Single swaps in a minibinder against tellurite methyltransferase

The target is tellurite methyltransferase from Alphaproteobacteria.

Target sequence: MTEALPYRSTPVFDQDTLPAALRTRHNTKAGVWGVIRVLEGELKLTYLAPPSELLLTPATPGLIEPQQPHFVTPMGKVAMRVDFYDQPLPLLRSLPPSPEQVEGSKNP

Starting binder: SIKVIEKMIKYLKQMFEDFAIHSFKNDKEAMSLLNEYKSLEKEFLKDPKKAGILSKKLLKVAEKIGKMKMSPKNPNKDILKSAIKDFKKAIQ

This is the structural model for those sequences.
């Protein structure tokens, strides 16, 4: 079913309980990958090095590489968790640009 | 609001239970603090008139648990400490 299992996960947080540490600049330790999973609603993921933004939804998880500085911002009502891995994830290791995305389309 | 505080109390309990399984196994002090936290949560849910007093007692227990030694590889450690700070701010 799943190709890899996280070794730890956070509880599910919502817009009222999402801890301040996740909403301000932070990073995982060396050797720790994260996958931000939105269960409901929308969550903006801001990467800081280099700067970029990604809107997370139930269909669009966020990939965090070890020591990569970032933070999240709720975009209204949201439910989310972070899954932590101690090895790289082949499918989500980085979010490469899609050839179709280069055409300037931002569709669902 | 008291509903946000109630949510924070529950999420902190979940994180403390996770730490008990993975970081505090067989630590008598940690288990005693977790049991105290659970007892206070039960009282909090039963008695809305004492929510202010019980929230302060819950915070003190949470802060004691948050100061205990945890595995440096546990990624929830910093999240837990932040959640305790947020709880403290919410009940002020």
């Amino acid at each position: 079913m799943t190709e890899a299992l996280p070794y730890r996960s956070t509880p599910v947080f919502d817009q009222d309980t999402l801890p301040a540490a996740l909403r301000t600049r932070h990073n995982t330790k060396a050797g720790v990958w994260g996958v931000i999973r939105v269960l409901e609603g929308e969550l903006k993921l801001t990467y800081l090095a280099p700067p970029s933004e990604l809107l997370l939804t139930p269909a669009t998880p966020g990939l965090i590489e070890p020591q990569q500085p970032h933070f999240v911002t709720p975009m209204g009502k949201v439910a989310m968790r972070v899954d932590f891995y101690d090895q790289p994830l082949p499918l989500l290791r980085s979010l490469p640009p899609s050839p179709e995305q280069v055409e300037g389309s931002k569709n669902p | 609001s008291i509903k946000v505080i109630e949510k924070m109390i529950k999420y902190l309990k979940q994180m403390f239970e996770d730490f008990a399984i993975h970081s505090f196994k067989n630590d008598k002090e940690a288990m005693s603090l977790l049991n105290e936290y659970k007892s206070l949560e039960k009282e909090f849910l039963k008695d809305p008139k004492k929510a202010g007093i019980l929230s302060k007692k819950l915070l003190k227990v949470a802060e004691k648990i948050g100061k205990m030694k945890m595995s440096p590889k546990n990624p929830n450690k910093d999240i837990l400490k932040s959640a305790i700070k947020d709880f403290k701010k919410a009940i002020q």

Every structure and binding outcome here was computed, and nothing was measured.

The first mutant was Asp78→Ile, in helix 4 of the binder, where the aspartate only grazed the target's Ala21. In the predictions, the swap appeared to be neutral. Isoleucine made the same glancing contact, so the extra hydrophobic surface probably had little to bury against. The starting sequence remained the working design.

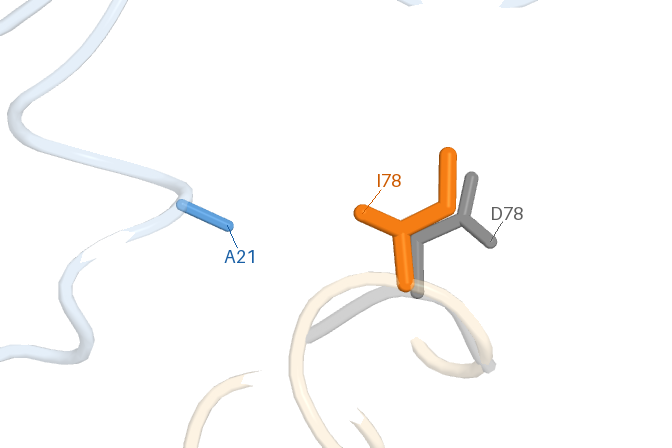
Asp78→Ile beside target Ala21, with the old side chain in gray, the new one in orange and the target in blue. The close-ups each come from a single predicted structure, whose polar contacts are dashed; some don't hold up in repeat predictions, and the text doesn't count them.

Asp18→Trp changed a helix 1 residue that lay against the target's Arg8 and formed a salt bridge with it. Taken on its own, the swap was predicted to disfavor binding strongly. The mutant could not be placed reliably on the target. In this background, losing the negative charge beside Arg8 was a plausible cause, perhaps compounded by the bulky indole.

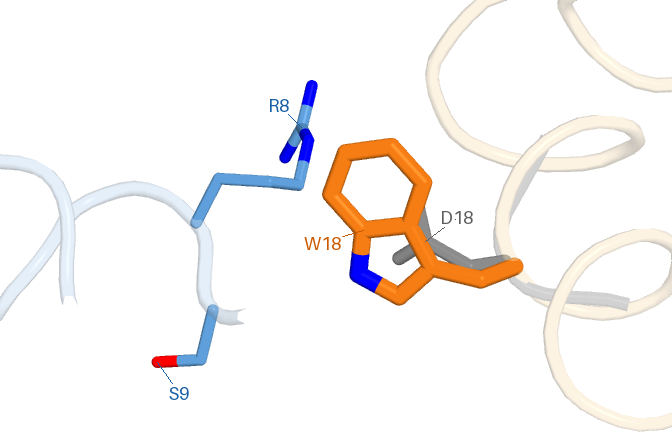
Asp18→Trp laid onto the earlier design's pose, with target Arg8 and Ser9.

Lys7→His, also in helix 1, replaced a lysine that formed salt bridges with the target's Asp14 and Asp16 and rested against Thr17. The computed verdict was a far worse binder, with no dependable bound structure. Histidine is shorter than lysine and mostly uncharged at neutral pH, so it probably could not serve that acidic loop.

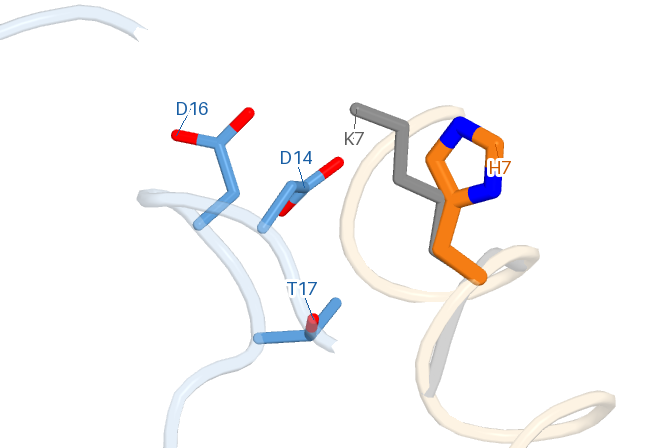
Lys7→His laid onto the earlier design's pose, with target Asp14, Asp16 and Thr17.

Consider Asp18→Asn, which put an amide in place of the carboxylate paired with target Arg8. Relative to the working design, predicted affinity fell sharply, and the binding mode became uncertain. Asparagine is nearly the same size as aspartate, which suggests that this version of the binder depended on the charge, and that bulk was not needed to explain the tryptophan result.

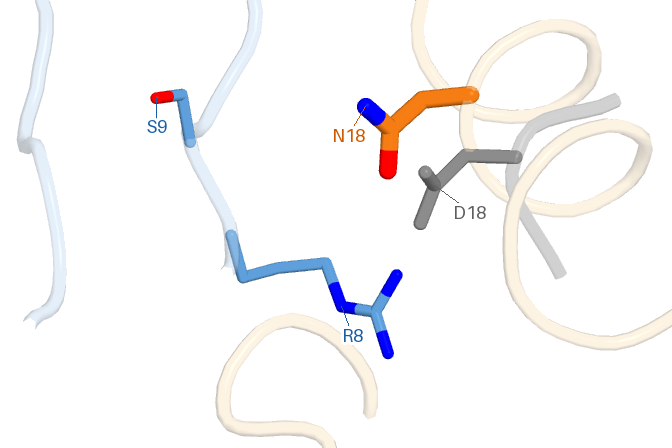
Asp18→Asn with target Arg8 and Ser9.

Lys7→Leu returned to the lysine that linked target Asp14 and Asp16. According to the modelling, it severely compromised binding, and no convincing complex emerged. Leucine can mimic the hydrocarbon stem of lysine but lacks its charged tip. As with histidine, the missing salt bridges were the likely problem.

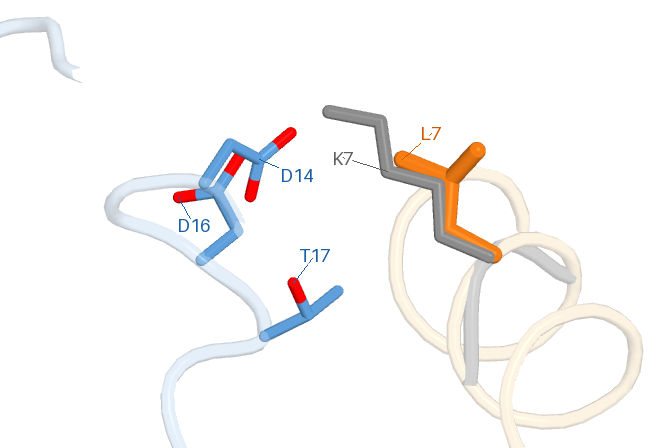
Lys7→Leu overlaid on the earlier design's pose, with target Asp14, Asp16 and Thr17.

Asp86→Gly removed a helix 4 side chain that hydrogen-bonded to the backbone of target Ala20. By itself, the swap was predicted to be binding-neutral. Glycine kept no consistent contact with the target, so that hydrogen bond seemed dispensable. The working design retained Asp86.

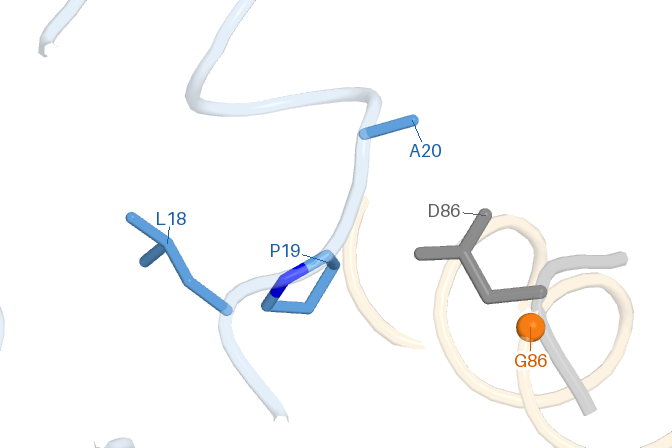
Asp86→Gly with target Leu18, Pro19 and Ala20.

Ser82→Ile sat one turn earlier in helix 4, where the serine hydrogen-bonded to the backbone of target Ala20 and Ala21 and nestled against Ala21. This mutant was expected to be a much worse binder. Its position on the target was unresolved. A small hydroxyl-bearing residue can approach a backbone closely, whereas branched isoleucine has no hydroxyl and probably crowded the site.

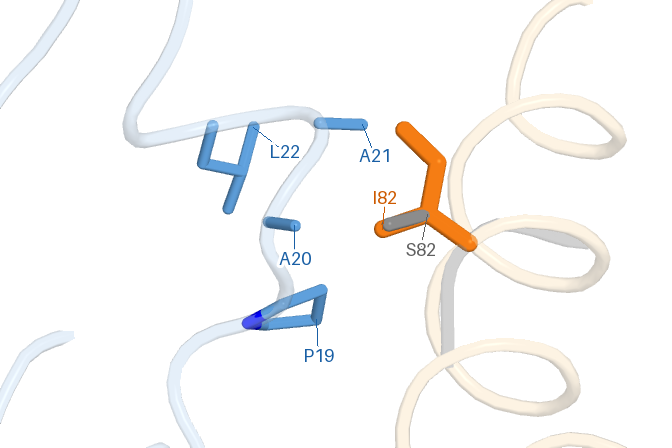
Ser82→Ile laid onto the earlier design's pose, with target Pro19, Ala20, Ala21 and Leu22.

Take Phe19→Met, at a helix 1 position with no persistent target contact. Compared with the working design, predicted affinity was raised. Methionine made no lasting contact either, so the contacts do not explain the gain, although a flexible side chain might have eased packing within the binder. Met19 was carried into the working design.

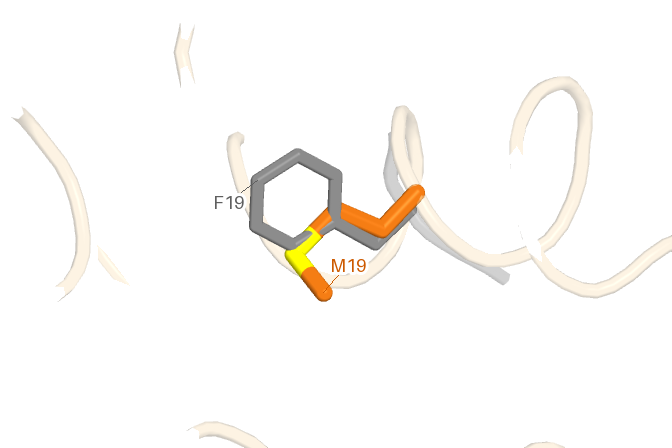
Phe19→Met, with no target residue close enough to be drawn.

Ser82→Tyr again replaced the serine bonded to the backbone of target Ala20 and Ala21. In the calculations, it appeared to damage binding badly, leaving no trustworthy arrangement of the two chains. Tyrosine has a hydroxyl, but at the far end of a large ring. Together with isoleucine, it pointed to a site with little spare room.

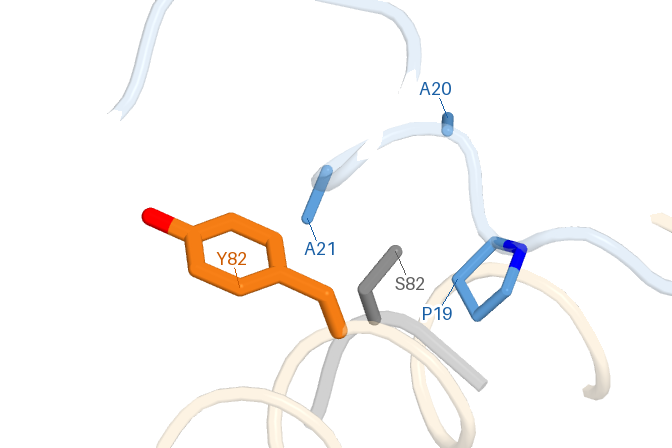
Ser82→Tyr with target Pro19, Ala20 and Ala21.

Asp86→Pro revisited the aspartate that reached the backbone of target Ala20. On its own, this swap was predicted to disfavor binding heavily, and the complex could not be modelled with confidence. Since glycine had been tolerated, the lost hydrogen bond was an unlikely explanation. Proline lacks a backbone NH and may have distorted helix 4 near binder Ser82.

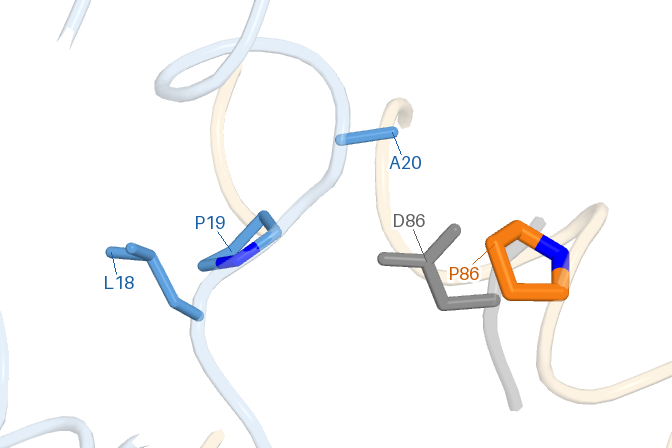
Asp86→Pro overlaid on the earlier design's pose, with target Leu18, Pro19 and Ala20.

Val4→Glu changed a residue near the start of helix 1 that leaned on target Asp16. The prediction marked it as a far worse binder. There was no reliable structure to read contacts from, but a carboxylate here would probably repel Asp16 and might also compete for the binder's own Lys7.

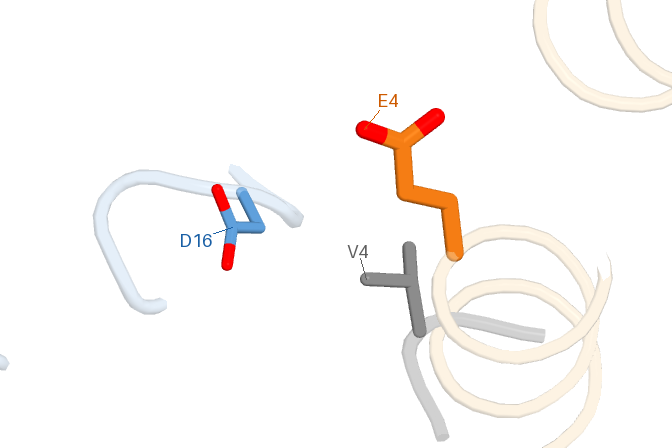
Val4→Glu beside target Asp16.

Now consider Ser23→Glu, farther along helix 1, where the serine had no regular contact with the target. Relative to the working design, computed affinity rose. Glu23 formed a salt bridge with target Arg8, and a backbone hydrogen bond appeared between binder Lys73 and target Tyr7. The longer, acidic side chain probably helped by reaching an arginine that serine could not. Glu23 joined Met19 in the working design.

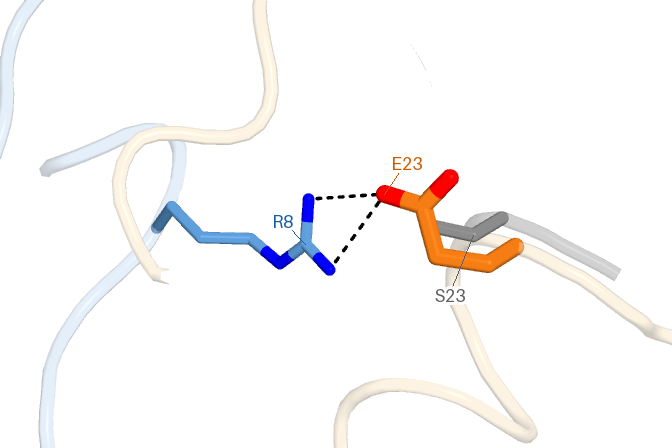
Ser23→Glu beside target Arg8.

Asn74→Asp altered a binder loop residue that hydrogen-bonded to target Arg8. As modelled, the swap appeared neutral. Asp74 lay against Arg8 and formed a salt bridge, while binder Asn76 gained contact with target Arg8 and Thr10. Binder Lys7 shifted its packing from target Thr17 to Asp16, and binder Gln14 and Asp18 lost their packing against target Pro11 and Arg8, respectively. The gains and losses may have cancelled, or Arg8 may already have had enough acidic partners. Asn74 stayed.

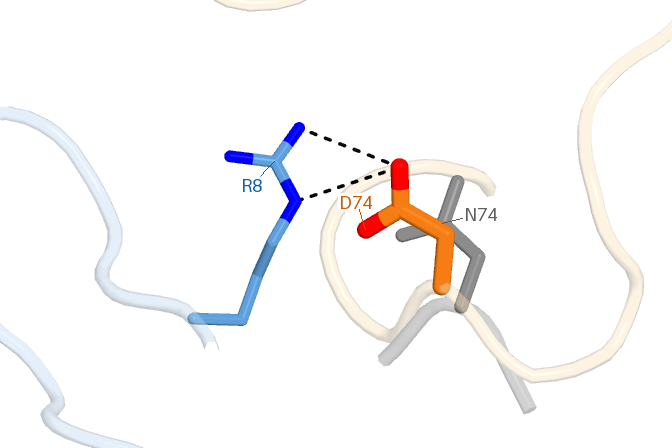
Asn74→Asp beside target Arg8.

Tyr11→Val replaced a helix 1 tyrosine that hydrogen-bonded to the backbone of target Val12 and contacted Val12, Phe13 and Thr17. Taken alone, the swap was predicted to favor binding strongly. Valine gave up target Val12 but still touched Phe13 and Thr17. Meanwhile, binder Lys7 left target Thr17 and settled against Asp14 and Asp16. A compact hydrophobic residue may have preserved the useful packing while letting the lysine fit its acidic partners more snugly. Val11 went into the working design.

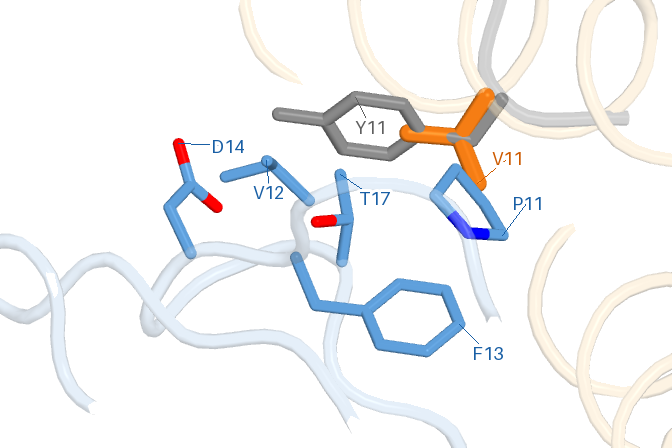
Tyr11→Val with target Pro11, Val12, Phe13, Asp14 and Thr17.

Asp18→Gly removed the aspartate that still rested on target Arg8 and paired with its charge. The computed result was probably a neutral change. Gly18 only brushed target Glu103 and Gly104, and binder Asn74 lost its hydrogen bond to Arg8. Unlike the tryptophan and asparagine mutants, this one carried Glu23, which may have supplied the charge that Arg8 needed. That remains an inference, since the background also differed at binder positions 11 and 19, and glycine was never tried in the starting sequence. The working design kept Asp18.

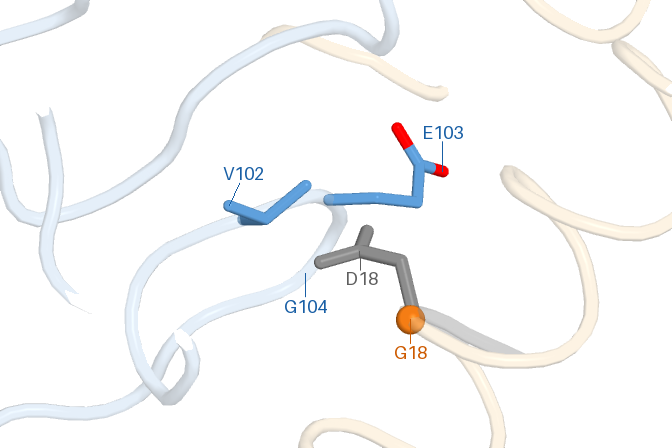
Asp18→Gly with the old binder laid onto the new pose, showing target Val102, Glu103 and Gly104.

Take Pro72→Lys, in the binder loop before helix 4, where proline made only a faint contact with target Lys29. Against the working design, predicted affinity was neither raised nor lowered to any clear degree. The new lysine likewise just skimmed Lys29, and the like charges probably had room to avoid each other at this edge of the interface. The swap was not kept.

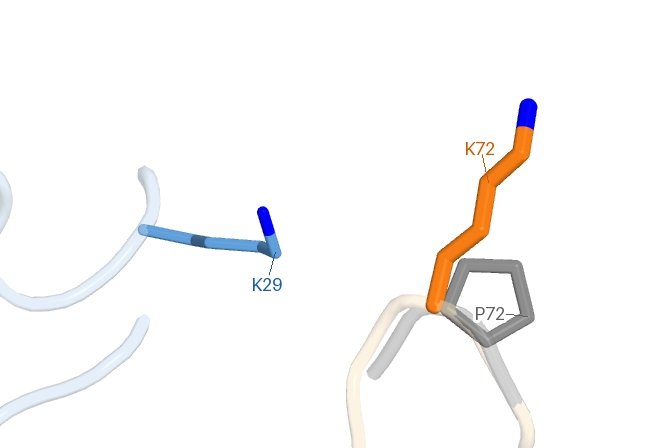
Pro72→Lys beside target Lys29.

The best design in the series combined Tyr11→Val, Phe19→Met and Ser23→Glu. It was predicted to bind far better than the start, with a confidently modelled interface.

Final binder: SIKVIEKMIKVLKQMFEDMAIHEFKNDKEAMSLLNEYKSLEKEFLKDPKKAGILSKKLLKVAEKIGKMKMSPKNPNKDILKSAIKDFKKAIQ

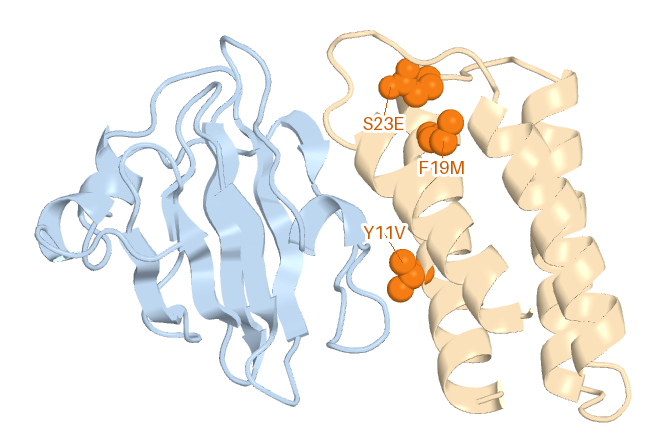
The whole final complex, with the target in pale blue, the binder in pale orange and the side chains that differ from the start as orange spheres.

For this target, the predictions favor matched charges along binder helix 1. Position 7 wants a long, positive side chain for target Asp14 and Asp16, with nonpolar Val4 beside it. Target Arg8 wants acidic company, supplied by binder Glu23 and Asp18 and supported by His22 and Asn74. Adding another acid at position 74 brought no predicted gain. Between these charged patches, compact valine is favored over tyrosine at binder position 11, facing target Phe13 and Thr17. Methionine is favored over phenylalanine at position 19, for reasons the contacts leave open.

On helix 4, the predictions favor a small hydrogen-bonding residue at position 82, against the backbone of target Ala20 and Ala21. The modelled interface also rested on residues that were never varied. Binder Ile79 met target Phe13, Pro19, Leu22 and Phe84; binder Pro75 met target Tyr7, Arg8 and Phe84; binder Asn76 bonded to the backbone of target Ser9; and binder Gln14 and Met15 covered target Pro11. Binder positions 72 and 78 tolerated the swaps tried. The predictions argue against losing the positive charge at position 7, placing an acid at 4, adding bulk at 82, putting proline at 86, or leaving the target's Arg8 without an acidic partner.